How do you grip a surface that is both oily and acidic? This site, on a Roadblock/LAMTOR2 domain-containing protein from Desulfurobacterium, sets hydrophobic side chains right beside carboxylates. A binder has to cover the first without stranding the second away from water or a polar partner.

The target, possibly one domain of the full protein: MKEVLKNLAEESKEIKALAIVDEEGLIIAEYSKPNLNFDIEEMASLIITPALRLSEAFTDVNKEENLEEMVAFLTDNIVILYKLAYETYLVAVLEKTPLYGKARFIVKKNLVTLRETL

The starting nanobody: EVQLVESGGGVVQPGGSLRLSCAASGSTFSILVSAWYRQAPGKQRELVAIIYDSGYIITADSVKGRFTISRVNAKDTVYLQMNSLRPEDTALYYCFMRVLIGGRKHQYWGQGTLVTVSS

Modelled complex:
């Protein structure tokens, strides 16, 4: 899991950190590039709670409507959450640049590989 | 309040086996999640294996096929069977549990049990 995250992070310079977490933000696996001004565990905990509440809001109305991706554009970072499997989630922290879409694509194309490691 | 008591750590030669135990005790609770994490000197703490109350298990790639997590619900105990031990498995092993007490989730960590694999 950590080696898969490391390899994914190294595919794009815009990817600062990656974590696989459960529904309460417990770290399953993580990889962070050096010299970051944030803690990936803290970032994951901050995004997981509102993401689950958002997902529940839609699922309460339609049981087939589940959250797959959530993106937060912050001042210095883009934080993305993806649902993986069995109450697990990928949190990606990206550099805030015009190249965000490329980094998001790289993360998204690797979701199948990440799910296979779970 | 819940307490976690770990046992089973020790010194073992490469290729050997150990079985770690972590027993939960305290007020009335239900165990939602049980896990083993480890931390080697100078390294970050990492997941070894986790088991959810649904029976879903995640095991770290570095120990797949060698380590097995299991639990006995009647004893509120989680185990880690460690086979084919290697020097890189040397670490302080921590038990983690998420429990439900009075409808609220709580998370507890053990103090750790040391595993040393040396030739």
């Amino acid at each position: 899991m950590k080696e898969v995250l490391k390899n994914l992070a190294e595919e794009s310079k815009e990817i600062k950190a990656l974590a696989i977490v459960d529904e309460e933000g417990l770290i399953i696996a993580e990889y962070s590039k050096p010299n970051l001004n944030f803690d990936i565990e803290e970032m994951a905990s901050l995004i997981i709670t509102p993401a689950l509440r958002l997902s529940e809001a839609f699922t309460d109305v339609n049981k087939e409507e589940n959250l797959e991706e959530m993106v937060a554009f912050l001042t210095d970072n883009i934080v993305i959450l993806y649902k993986l499997a069995y109450e697990t989630y990928l949190v990606a922290v990206l550099e805030k640049t015009p190249l965000y879409g490329k980094a998001r694509f790289i993360v998204k194309k690797n979701l199948v590989t990440l799910r296979e490691t779970l | 309040e819940v307490q976690l008591v770990e046992s089973g750590g020790g010194v073992v030669q490469p290729g050997g086996s150990l079985r770690l135990s972590c027993a939960a005790s305290g007020s009335t609770f239900s165990i939602l999640v049980s896990a083993w994490y480890r931390q080697a000197p100078g390294k970050q703490r990492e997941l070894v294996a986790i088991i959810y109350d649904s029976g879903y298990i995640i095991t770290a790639d570095s120990v797949k096929g060698r380590f097995t997590i299991s639990r006995v619900n009647a004893k509120d105990t989680v185990y880690l069977q460690m086979n084919s031990l290697r020097p890189e498995d040397t670490a302080l092993y921590y038990c983690f549990m998420r429990v439900l007490i009075g409808g609220r989730k709580h998370q507890y960590w053990g103090q750790g049990t040391l595993v040393t694999v040396s030739s």

Both chains are numbered sequentially. Every structure and binding effect here is computed, and none is measured in a lab.

At the start, the nanobody's Tyr37, Leu47, Ile58 and Phe96 cover a hydrophobic patch formed by the target's Met1, Leu26 and Ile28. Its Tyr52, Arg98 and Lys105 meet the target's acidic Asp22 and Glu24, and its Tyr56 rests on the target's Tyr86. Each mutant alters the reference, meaning the best nanobody so far.

## Mutant 1: positions 52 and 98

Is binding lost with Tyr52His and Arg98Asn?

Result: Yes, predicted binding declines steeply. Tyr52 in CDR2 hydrogen-bonds to the target's Asp22, and Arg98 in CDR3 forms a salt bridge with that same acid. Both replacements are shorter, and asparagine has no charge. No reliable pose emerges, and either mutation could be responsible.

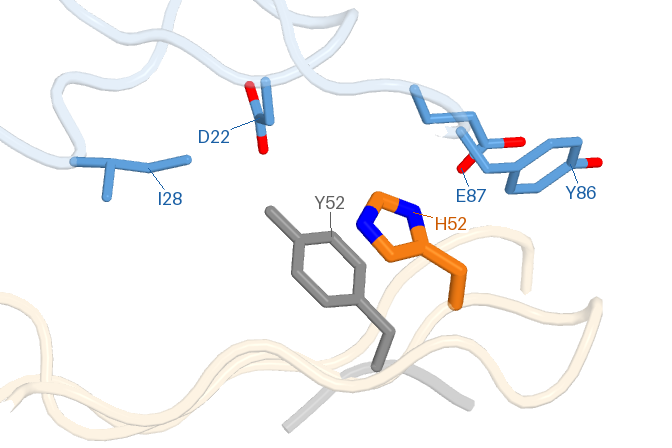
Tyr52His near the target's Asp22 and Ile28, with the old side chain gray, the new one orange and target residues blue. Here and below, any dashes link polar atoms that lie close in one sampled model; the text goes by what most predictions agree on, which may be fewer bonds.

## Mutant 2: positions 50 and 98

In which direction do Ile50Phe and Arg98Tyr push binding?

Result: Far downward, the prediction says. Ile50 in CDR2 only grazes the target's Leu26 and Ile28. Phenylalanine adds bulk there, while tyrosine removes the positive charge facing the target's Asp22. The complex cannot be modelled confidently, so both explanations stay open.

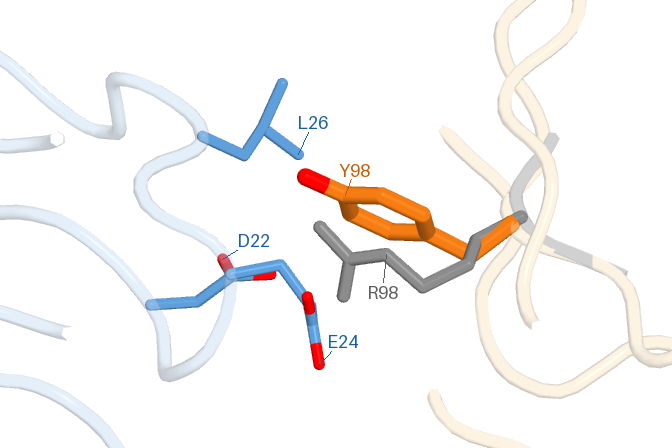
Arg98Tyr, overlaid on the earlier pose, near the target's Asp22, Glu24 and Leu26.

## Mutant 3: positions 52 and 96

Are Tyr52Met and Phe96Met bad news for binding?

Result: Yes, predicted binding suffers badly. Met52 gives up the hydrogen bond to the target's Asp22 and lies against its Glu87 and Thr88. In CDR3, Met96 hardly reaches the target's Leu26, which the phenyl ring covered. The nanobody's Lys105 also stops packing against the target's Glu24. Flexible chains may be poor stand-ins for one or both rings.

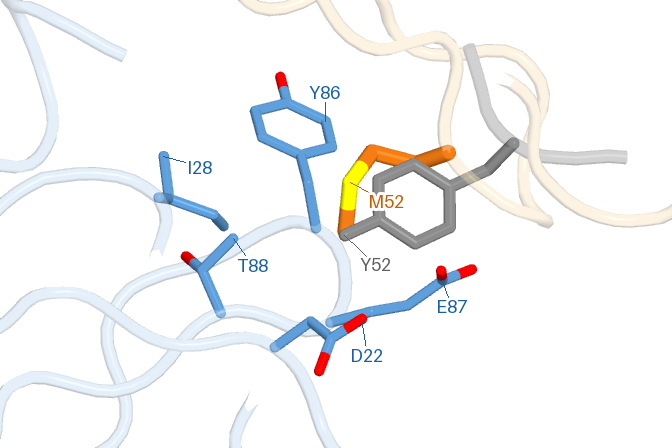
Tyr52Met among the target's Asp22, Glu87 and Thr88.

## Mutant 4: positions 56 and 59

Keep, cut or indifferent on Tyr56Asp and Thr59Asp?

Result: Cut; predicted binding worsens. These CDR2 positions lose their contacts with the target's Tyr86 and, more marginally, Met1. The nanobody's Tyr52 also leaves the target's Asp22, although its Arg45 gains a salt bridge to the target's Glu41. Extra negative charge plausibly suits this acidic site poorly.

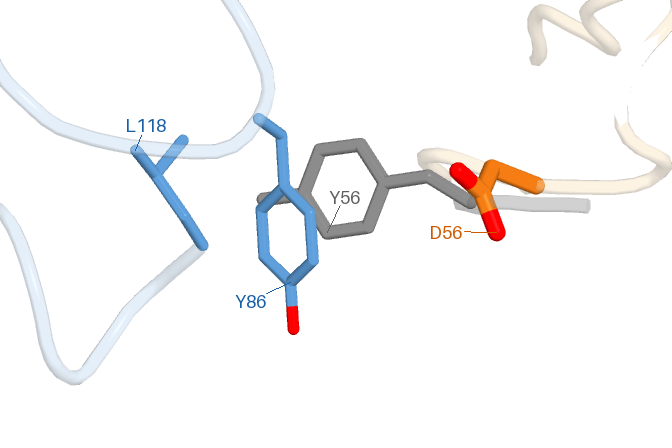
Tyr56Asp beside the target's Tyr86 and Leu118.

## Mutant 5: positions 52 and 96

Do Tyr52Ile and Phe96Trp improve binding?

Result: No, they bring a large predicted regression. Isoleucine cannot hydrogen-bond to the target's Asp22, and tryptophan puts a bigger ring where phenylalanine meets the target's Leu26. With no trustworthy pose, the two effects cannot be separated.

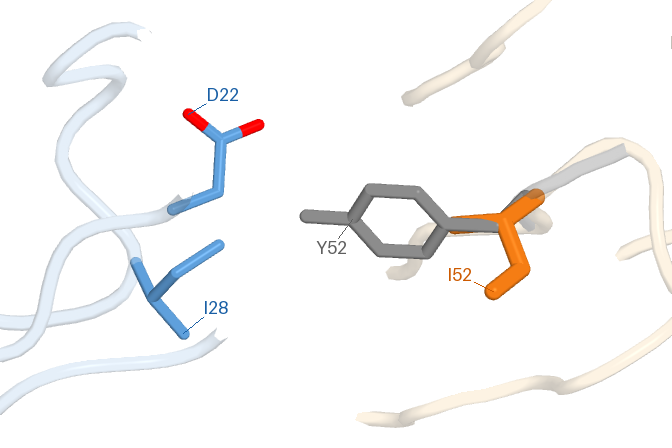
Tyr52Ile, overlaid on the earlier pose, near the target's Asp22 and Ile28.

## Mutant 6: position 52

Is binding lost with Tyr52Thr alone?

Result: Yes, computed binding drops sharply, and the nanobody finds no convincing pose. Threonine keeps a hydroxyl but holds it close to the backbone, probably too far back to replace tyrosine's contact with the target's Asp22.

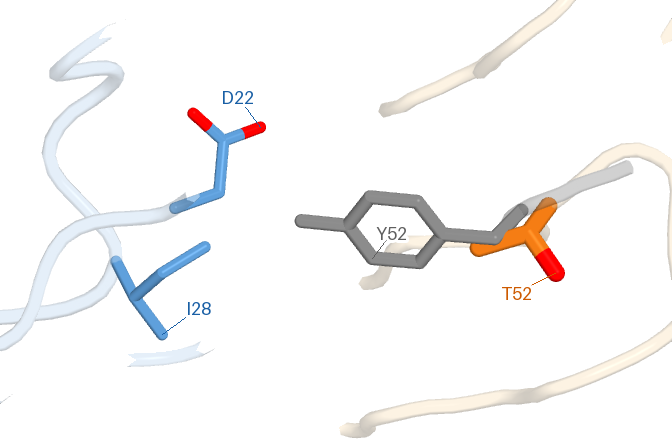
Tyr52Thr, placed on the earlier pose, with the target's Asp22 and Ile28.

## Mutant 7: position 52

Which way does Tyr52Ser push binding?

Result: Steeply downward in the prediction, again with an uncertain pose. Serine offers even less bulk than threonine toward the target's Asp22. Together, these single mutations suggest that a hydroxyl on a short side chain is not enough.

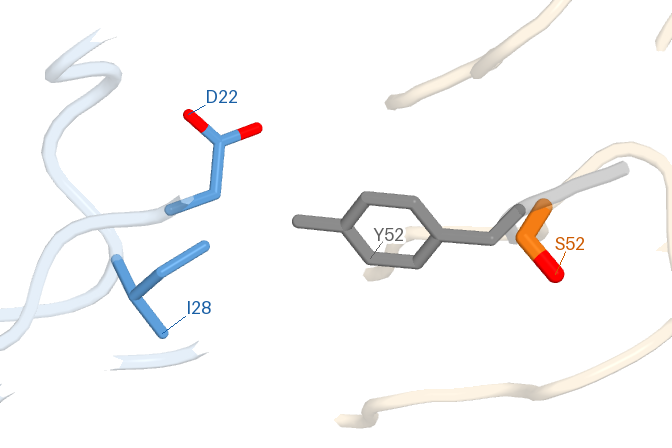
Tyr52Ser, superimposed on the earlier pose, near the target's Asp22 and Ile28.

## Mutant 8: positions 56 and 96

Are Tyr56Val and Phe96His bad news?

Result: Yes, binding is expected to suffer heavily. Valine shrinks the side chain resting on the target's Tyr86, and histidine brings polarity to the contact with its oily Leu26. Either could hurt, and there is no dependable pose to inspect.

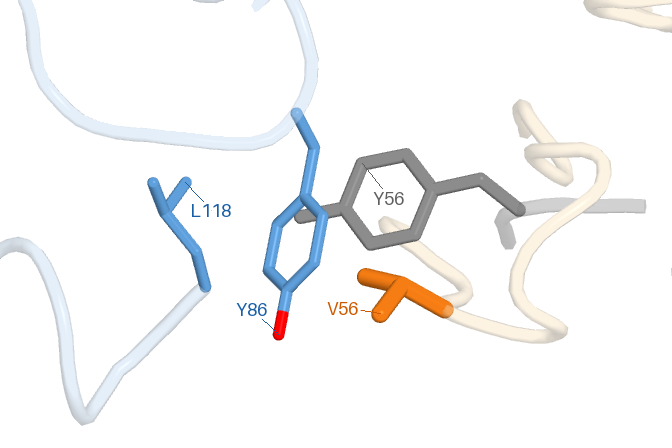
Tyr56Val with the target's Tyr86 and Leu118.

## Mutant 9: position 56

What's the call on Tyr56Leu: keep, cut or indifferent?

Result: Indifferent; predicted binding is about flat. Leu56 makes no lasting contact with the target, so the packing against its Tyr86 appears dispensable in this design. The starting nanobody remains the reference.

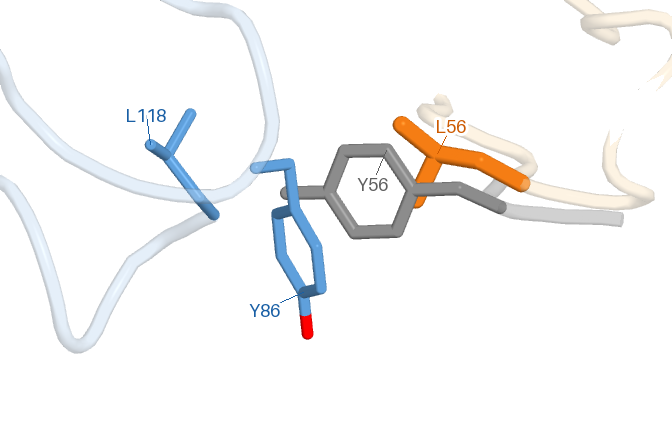
Tyr56Leu near the target's Tyr86 and Leu118.

## Mutant 10: positions 52 and 56

Do Tyr52Phe and Tyr56His improve binding?

Result: Yes, they are a predicted improvement, and both enter the reference. Phe52 lacks the hydroxyl that bonded to the target's Asp22 and settles against its Thr88, while His56 keeps a ring on its Tyr86. The nanobody's Ile58 and Trp109 gain contacts with the target's Leu118 and Leu26, respectively.

Broader hydrophobic packing may explain the gain, though neither mutation can take sole credit. Tyr52's hydrogen bond is evidently not essential.

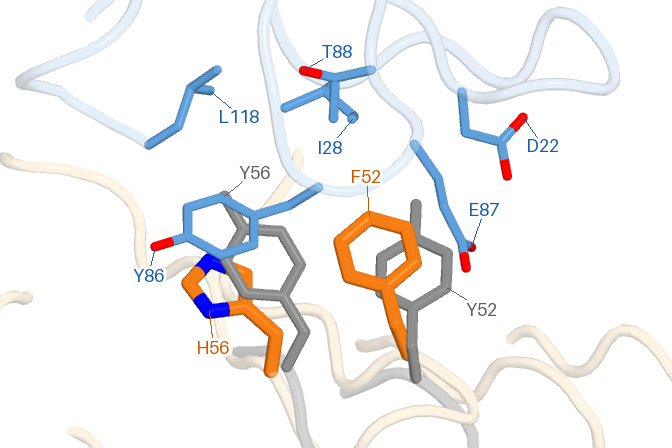
Tyr52Phe and Tyr56His with the target's Asp22, Tyr86, Thr88 and Leu118.

## Mutant 11: positions 52 and 96

Is binding lost with Phe52Trp and Phe96Ile?

Result: Yes, modelled binding falls a long way. Trp52 keeps the contact with the target's Thr88 and also reaches its Ile28, but Ile96 only brushes its Leu26. Weaker cover of that leucine is a plausible cause, though the bulky tryptophan is not cleared.

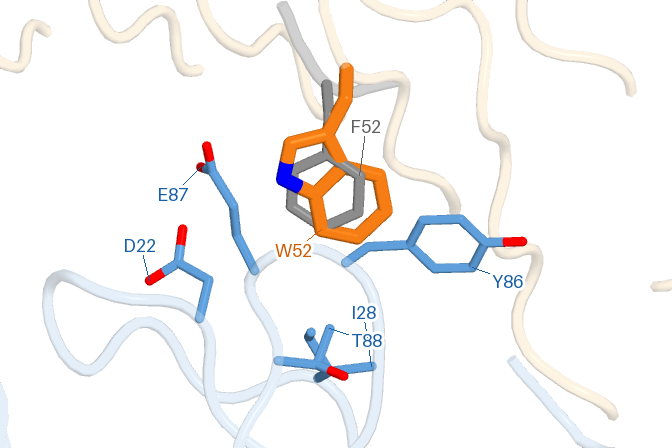
Phe52Trp near the target's Ile28 and Thr88.

## Mutant 12: position 96

In which direction does Phe96Tyr push binding?

Result: Downward, as computed. Tyr96 still lies against the target's Leu26, so the contacts don't explain the decline. The added hydroxyl may be costly to bury in a hydrophobic spot.

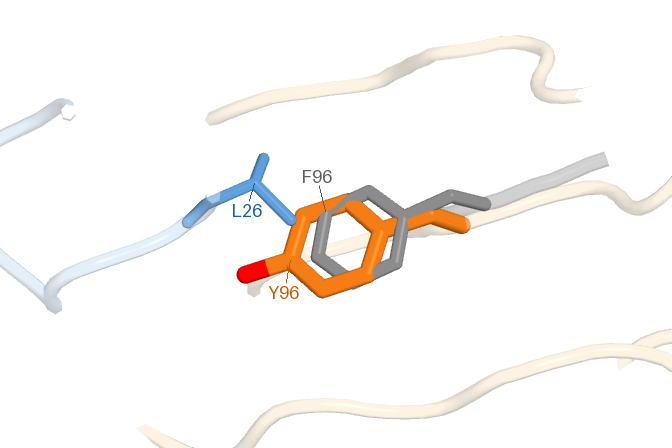
Phe96Tyr beside the target's Leu26.

## Mutant 13: positions 50 and 56

Are Ile50Thr and His56Gln bad news for binding?

Result: Yes, predicted binding suffers severely, and the pose is unresolved. Threonine adds polarity at the edge of the target's Leu26, while glutamine removes the ring against its Tyr86. The damage could come from either or both.

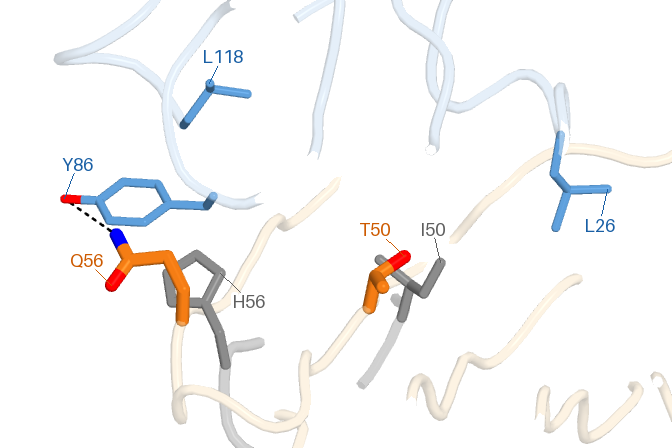
His56Gln and Ile50Thr with the target's Leu26, Tyr86 and Leu118.

## Mutant 14: position 52

Keep, cut or indifferent on Phe52Ile?

Result: Cut; predicted binding worsens greatly. The ring against the target's Thr88 is gone, and no credible pose remains. Isoleucine is hydrophobic too, so shape may be the issue: like threonine, it branches right next to the backbone.

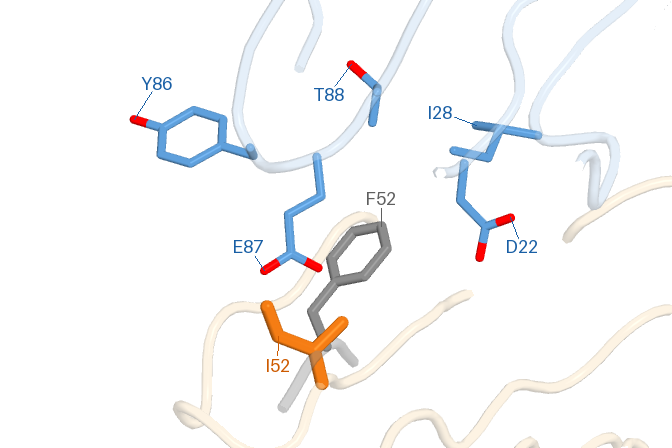
Phe52Ile, overlaid on the earlier pose, near the target's Asp22, Glu87 and Thr88.

## Mutant 15: position 52

Does Phe52Leu improve binding?

Result: Yes, predicted binding improves, and Leu52 joins His56 in the reference. Where phenylalanine packed against the target's Thr88, leucine only skims that residue and the target's Asp22, Tyr86 and Glu87. The gain seems to come from a neighbor: the nanobody's Ser54 now hydrogen-bonds to the target's Glu87 through both backbone and side chain. This comes despite the nanobody's Asp53 approaching the like-charged Glu23 of the target.

Leucine branches one carbon farther out than isoleucine, which may let CDR2 settle into this arrangement.

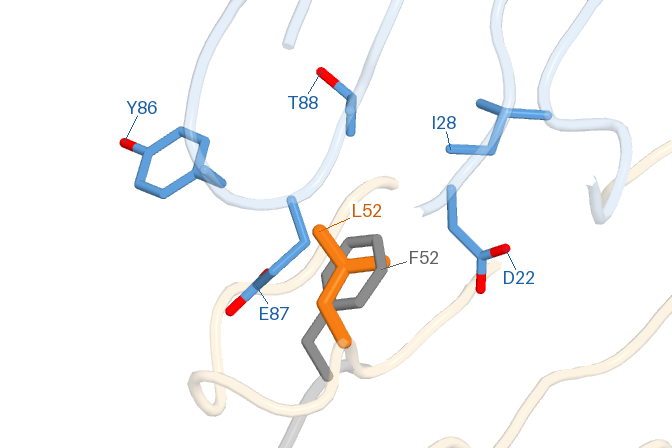
Phe52Leu among the target's Asp22, Tyr86, Glu87 and Thr88.

## Mutant 16: position 56

Is binding lost with His56Val?

Result: Yes, predicted binding declines. Val56 still touches the target's Tyr86, but the nanobody's Ile58 loses the target's Leu118. Since leucine was tolerated earlier without touching that tyrosine, position 56 may matter partly through how it seats its neighbors.

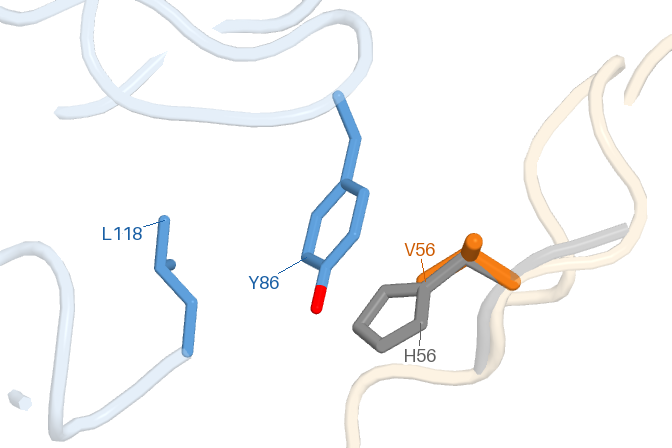
His56Val near the target's Tyr86 and Leu118.

## Mutant 17: position 98

Which way does Arg98Lys push binding?

Result: Far downward, according to the prediction. The contacts don't account for this: Lys98 keeps the salt bridge to the target's Asp22 and adds one to its Glu24, and the nanobody's Asp53 no longer sits close to the target's Glu23. Arginine's flat guanidinium group may offer hydrogen-bond geometry that lysine cannot match.

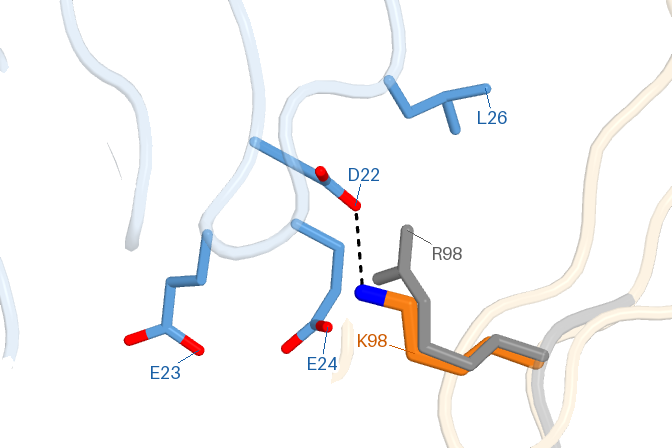
Arg98Lys with the target's Asp22, Glu23, Glu24 and Leu26.

## What this target wants

The best design is mutant 15, carrying Tyr52Leu and Tyr56His relative to the start. Its predicted binding is far better, and its interface is modelled with confidence.

The final sequence: EVQLVESGGGVVQPGGSLRLSCAASGSTFSILVSAWYRQAPGKQRELVAIILDSGHIITADSVKGRFTISRVNAKDTVYLQMNSLRPEDTALYYCFMRVLIGGRKHQYWGQGTLVTVSS

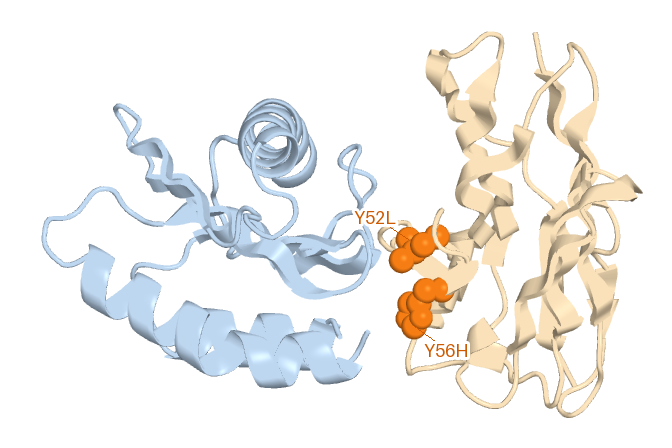
The whole final complex, with the target pale blue, the nanobody pale orange and side chains that differ from the start as orange spheres.

The predictions favor hydrophobic cover for the target's Leu26, supplied by the nanobody's Phe96, Tyr37 and Trp109. The nanobody's Leu47 and Ile58 cover the target's Ile28, with Ile58 also reaching its Met1 and Leu118. Tyr37 and Asp61 on the nanobody add hydrogen bonds to the target's backbone. Of these nanobody positions, only 96 is varied, and even tyrosine falls short of phenylalanine there.

For the target's Asp22 and Glu24, the predictions favor positive partners: Lys105 and, specifically, Arg98. In CDR2 they favor leucine at 52, with Ser54 bonding to the target's Glu87, and histidine at 56 against its Tyr86.

They argue against serine, threonine or isoleucine at 52, valine at 56 and lysine at 98. Less certainly, because those mutations come in pairs, they also discourage adding acids to CDR2 or replacing Ile50.